Engineer: The target is tubulin-specific chaperone A from Giardia intestinalis: MTEIAKKLTKEASITKRLAKDVLADAKELQCERARLEKMKSEGAEEGRLNIQTNVIKDVEESIPANLARLQKQIKAMEAVLKEAEALPTPPEKELEAAKEALKFATDTYESNKK

The starting binder is an antibody Fv: VH: QVQLQESGPGLVKPSETLSLTCTVSGFSDEYNDDHWVRQAPGKGLEWLGVIYEDGSTDYNTPFTSRLTISVDTSKNQFSLKLSSVTAADTAVYYCARVEPRFKVHWGQGTLVTVSS VL: EIVLTQSPDFQSVTPKEKVTITCRASQSVDFELHWYQQKPDQSPKLLIKHAKIAASGIPSRFSGSGSGTDFTLTINSLEAEDAATYYCQQTYSEPLTFGQGTKLEIK

How does it sit?

Analyst: It lies across the target's helices. All structures and binding changes here are computed, and no measurement confirms them. Numbering is sequential along each chain; binder residues are marked heavy or light, and the rest are the target's.

Heavy D58 and light E94 pair with K10, heavy D33 with R17, light E32 with R69, and light D30 with K72. Heavy Y31 rests against K20, while heavy R101 reaches the acidic D25 and E28.

Engineer: What does heavy Y31Q do?

Analyst: Predicted affinity falls sharply. The tyrosine lies against K20, and losing that cover may matter, but the mutant cannot be placed reliably, so its contacts are unknown. The starting design remains the current lead.

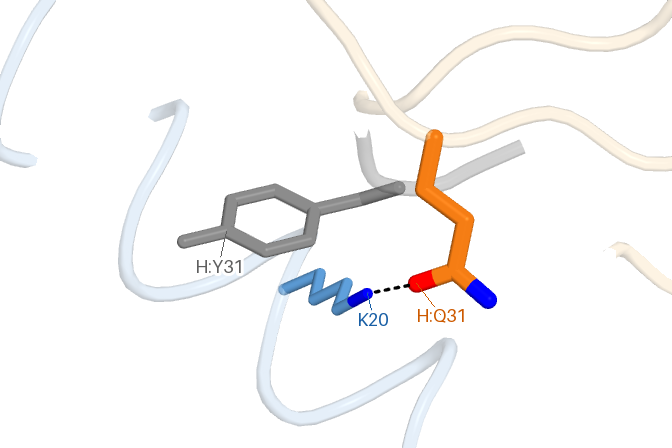
Heavy Y31Q beside target K20, with the old side chain gray, the new one orange and the target's residues blue. The close-ups each come from a single predicted structure, whose polar contacts are dashed; the discussion ignores those that don't recur across predictions.

Engineer: And light E94D?

Analyst: It is a better predicted binder and becomes the current lead. Both acids form a salt bridge with K10. The shorter aspartate may hold it with less flexibility, though the contacts show no difference.

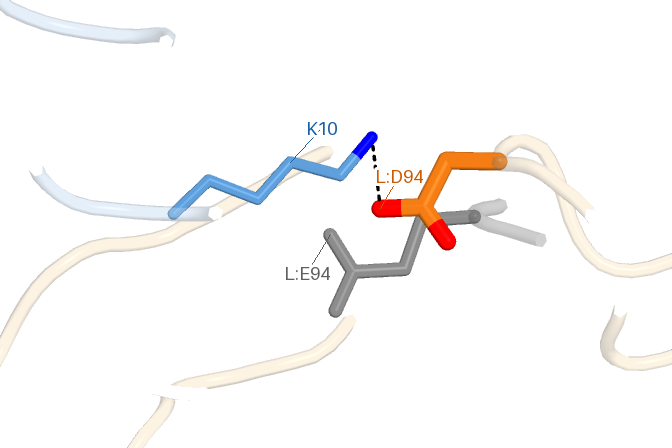
Light E94D beside target K10.

Engineer: What about heavy Y31D/E53D/S56V?

Analyst: The modelled interaction gets stronger, and all three carry forward. Heavy 31 trades aromatic contact along K16, R17 and K20 for a salt bridge to K20. Heavy 53 switches its bridge from K16 to K20, while heavy D54 picks up K16 and heavy D29 releases K20. Heavy V56 touches S13 as well as T9. Charge pairing around these lysines plausibly improves, but no single substitution can take the credit.

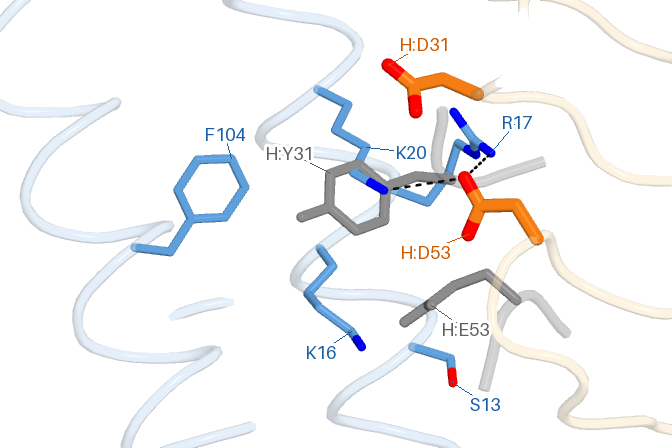
Heavy Y31D/E53D near target S13, K16, R17 and K20.

Engineer: How does heavy D33W fare?

Analyst: It outperforms the current lead in silico and replaces it. The salt bridge to R17 goes, but the tryptophan lies against both R17 and K20, and light F31 and light E32 gain contacts with R69. Arginine and lysine have long hydrocarbon stems, and covering them with a broad ring may repay the lost charge pair.

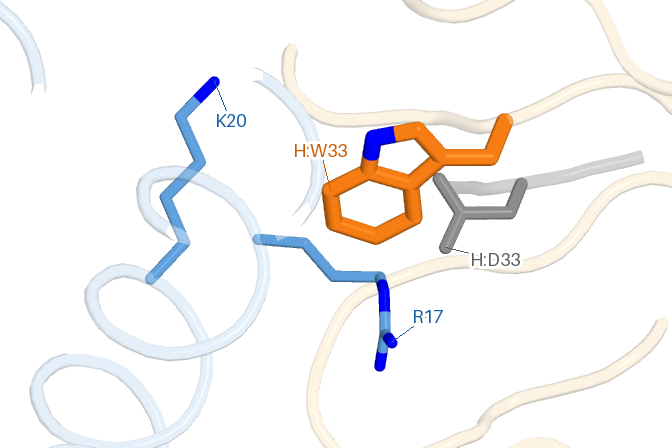
Heavy D33W with target R17 and K20.

Engineer: Heavy W33E/P100V with light F31S?

Analyst: That is a large predicted loss, so none is kept. Heavy E33 restores a bridge to R17, and heavy V100 sits closer to K20 and A24 than the proline does. However, the tryptophan is gone, light 31 loses A65, N66 and R69, and light Y92 leaves R69. Lost aromatic contact is a possible cause, but the substitutions cannot be separated.

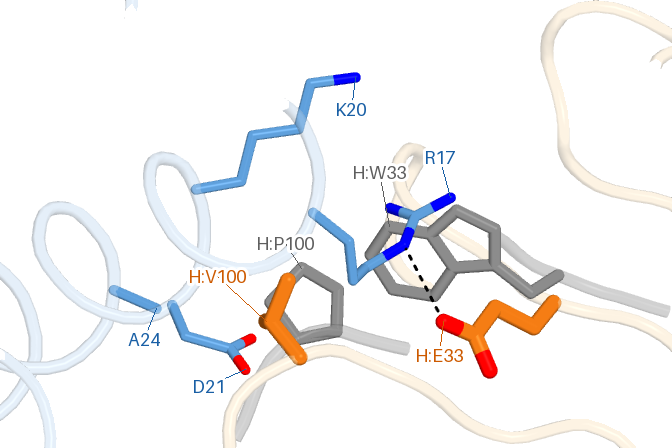
Heavy W33E/P100V near target R17, K20, D21 and A24.

Engineer: What happens with light Y92Q?

Analyst: It is a much poorer predicted binder and is dropped. The tyrosine leans on R69, whereas glutamine finds no lasting partner, and light F31 also loses A65 and R69. In this pose, aromatic cover around R69 seems worth more than the hydrogen bonds the heavy chain gains.

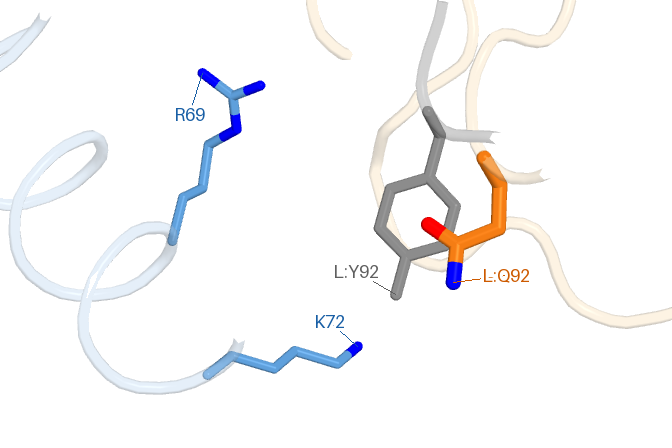
Light Y92Q with target R69 and K72.

Engineer: And light A54R?

Analyst: The modelled interaction gets far weaker, so the current lead stands. Unlike alanine, the arginine reaches target D58 and forms a salt bridge, but the binder shifts. Heavy D53 loses K20, heavy D54 loses K16 and light F31 loses A65. Those losses may outweigh the new bridge and added contacts with I14 and R17.

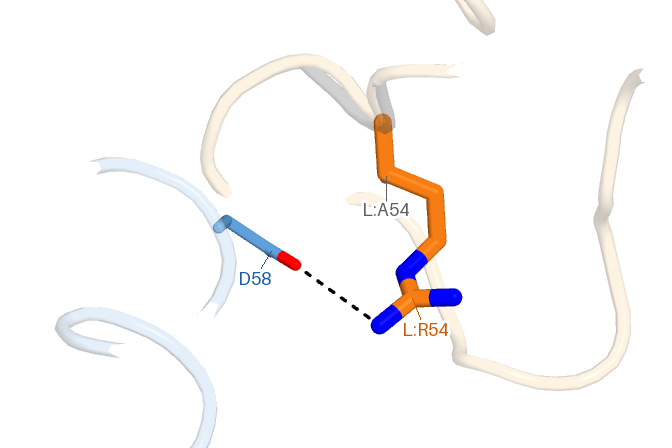
Light A54R near target D58, with the old binder overlaid on the new pose.

Engineer: What about heavy D54G together with light A54R?

Analyst: Predicted affinity rises, and this becomes the current lead. The pose shifts again, with light R54 lying against target D58 and pairing with it. Heavy 54 gives up S13 and K16 and only grazes T9, while heavy D31 takes up K16. Since the arginine alone is harmful, glycine may help the heavy loop accommodate the shift. Its effect without the arginine is unknown.

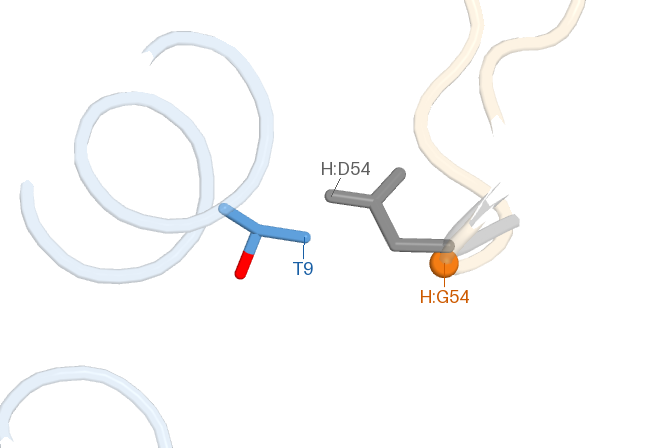
Heavy D54G near target T9, with the old binder overlaid on the new pose.

Engineer: How does light I53H compare?

Analyst: It underperforms in silico and is set aside. Isoleucine fits against E61 and S62, while histidine only brushes them and A65. A flat, polar ring probably fills this spot less well.

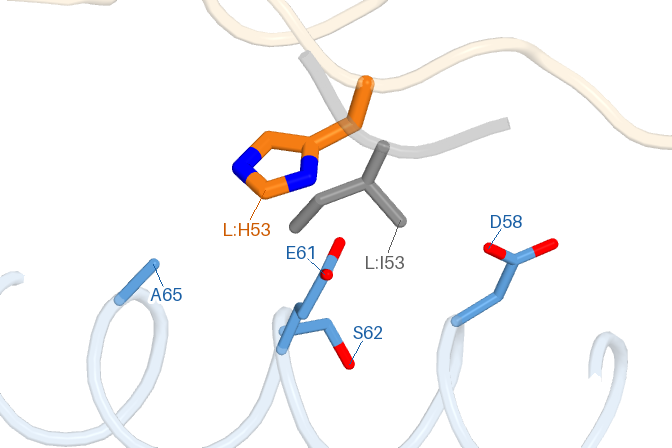
Light I53H among target D58, E61, S62 and A65.

Engineer: Heavy P100Y/R101H?

Analyst: A predicted loss, so neither stays. Heavy 100 moves from R17 to K20 and A24. Heavy H101 keeps the backbone hydrogen bond to D21 and the contact with A24, but loses E28 and turns the D25 salt bridge into a hydrogen bond. Shorter and mostly neutral, histidine may suit this acidic patch less, though the tyrosine could also contribute.

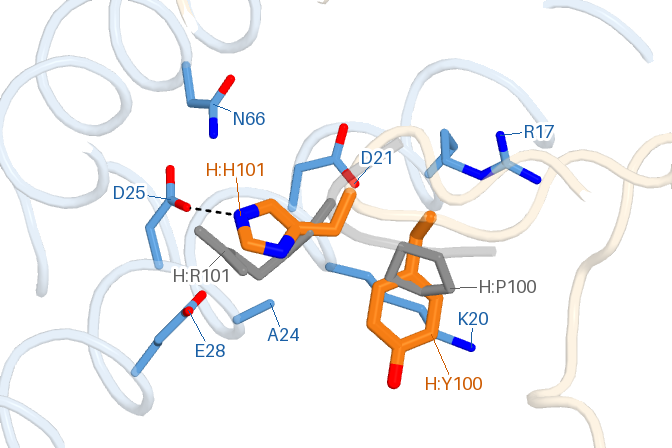
Heavy P100Y/R101H near target R17, K20, D21, A24, D25 and E28.

Engineer: What does heavy D53I with light H50W give?

Analyst: Predicted affinity falls steeply, and the current lead holds. Heavy D53 now bonds to S13 and pairs with K16, and isoleucine's side chain can do neither. Light W50 still touches R69 but lacks the histidine's hydrogen bond, and light E32 loses its bridge there. Both sites shed polar contacts, so either could be responsible.

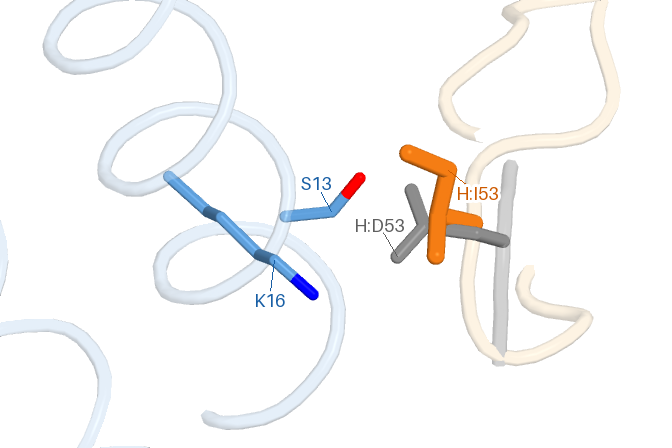
Heavy D53I beside target S13 and K16.

Engineer: And heavy N32P?

Analyst: It brings a predicted gain and is carried forward. Both residues only skim R17, and heavy W33 loses a hydrogen bond to S13, so the contacts don't explain it. Proline may stiffen the loop in a useful shape.

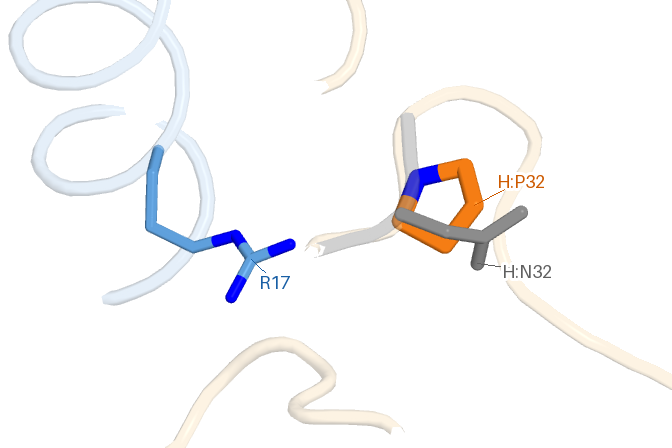
Heavy N32P near target R17.

Engineer: How about heavy V98E/P100R with light R54L?

Analyst: This mutant underperforms badly in silico and is discarded. Heavy E98 adds a salt bridge to R17, but heavy R100 keeps only K20 of the proline's partners, placing a positive charge beside a lysine. Light L54 loses target D58, heavy D31 its bridge to K16, and light I53 its contact with E61. The added bridge apparently cannot offset all this.

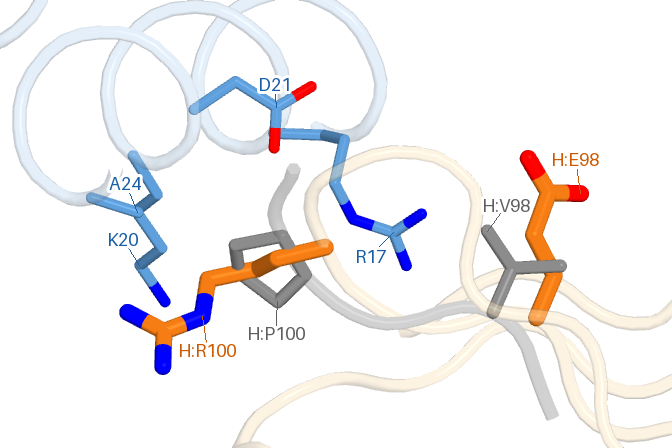
Heavy V98E/P100R with target R17, K20, D21 and A24.

Engineer: Heavy V98Q/P100D?

Analyst: The modelled interaction gets weaker, so neither is adopted. Heavy 98 keeps its backbone hydrogen bond to R17. Heavy D100 touches A24 instead of R17 and K20, forming no salt bridge, and light I53 loses E61. Losing the proline's fit may matter, though it is not isolated here.

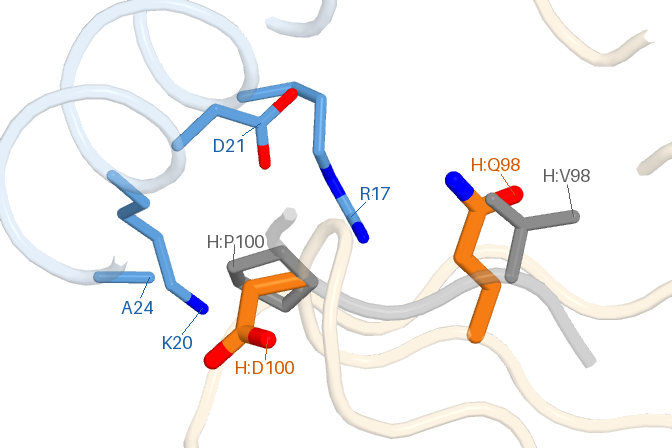
Heavy V98Q/P100D near target R17, K20, D21 and A24.

Engineer: What about heavy D31S with light I53L?

Analyst: It is a poorer predicted binder, leaving the current lead in place. Serine retains the backbone bond to R17 but loses the bridges to K16 and K20. Leucine touches E61 and S62 just as isoleucine does, so the missing charge is the likelier, though unproven, cause.

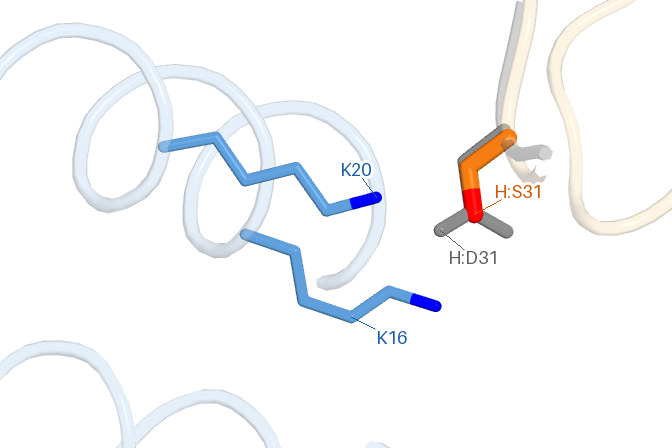
Heavy D31S beside target K16 and K20.

Engineer: And heavy W33E/P100V with light Y92D?

Analyst: Predicted affinity is about level, and the current lead stays. Heavy E33 scarcely reaches the tryptophan's partners, I14 and R17, though heavy Y52 picks up I14. Heavy V100 keeps K20 but loses R17. Light Y92 has no stable contact in this pose, which may make it replaceable, and the aspartate only grazes K72. The same heavy pair appears in an earlier large loss, so light F31S or the earlier pose may account for that result.

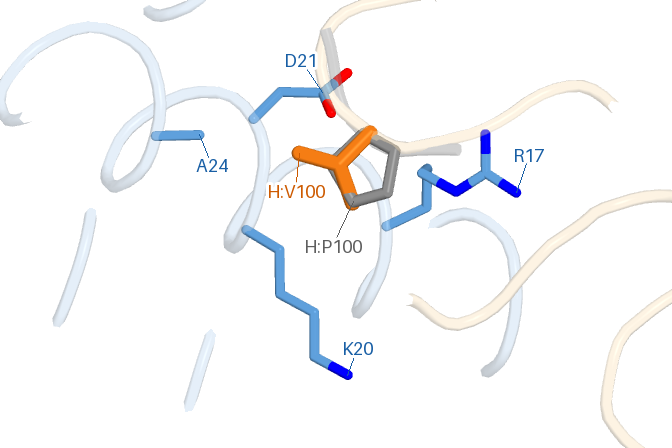
Heavy P100V near target R17, K20, D21 and A24.

Engineer: Which design comes out best overall?

Analyst: The one carrying heavy Y31D/N32P/D33W/E53D/D54G/S56V and light A54R/E94D. It is a far better predicted binder than the start, with a confidently modelled interface. Its sequence is: VH: QVQLQESGPGLVKPSETLSLTCTVSGFSDEDPWDHWVRQAPGKGLEWLGVIYDGGVTDYNTPFTSRLTISVDTSKNQFSLKLSSVTAADTAVYYCARVEPRFKVHWGQGTLVTVSS VL: EIVLTQSPDFQSVTPKEKVTITCRASQSVDFELHWYQQKPDQSPKLLIKHAKIRASGIPSRFSGSGSGTDFTLTINSLEAEDAATYYCQQTYSDPLTFGQGTKLEIK

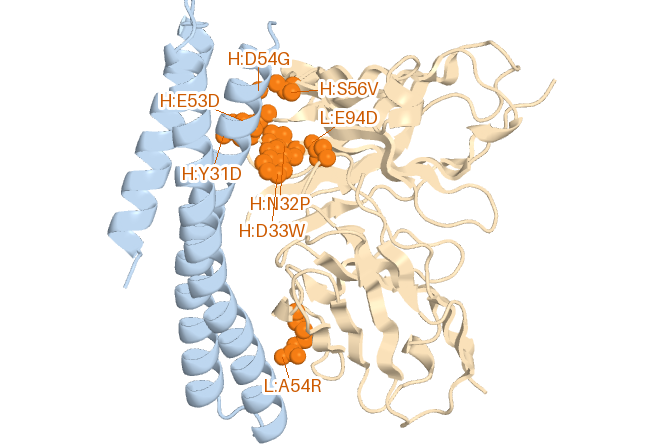
The final complex, with the target pale blue, the binder pale orange and side chains that differ from the start as orange spheres.

Engineer: So what does this target want from a binder?

Analyst: The predictions favor acids facing its basic residues: heavy D31 and heavy D53 at the K16 and K20 patch, heavy D58 and light D94 at K10, light D30 at K72, and light E32 at R69, supported by a hydrogen bond from light H50. Its acidic patches take arginines, heavy R101 at D25 and light R54 at target D58, the latter favored only alongside heavy G54.

Between the charges, they favor close nonpolar contact: heavy W33 over I14 and R17, heavy P100 along R17 and K20, and light I53 against E61 and S62. Proline at heavy 32 appears to help indirectly.

They generally disfavor removing acids paired with K16 or K20, and swapping engaged nonpolar side chains for polar ones. A new salt bridge is no guarantee of a predicted gain when contacts elsewhere are lost to make it.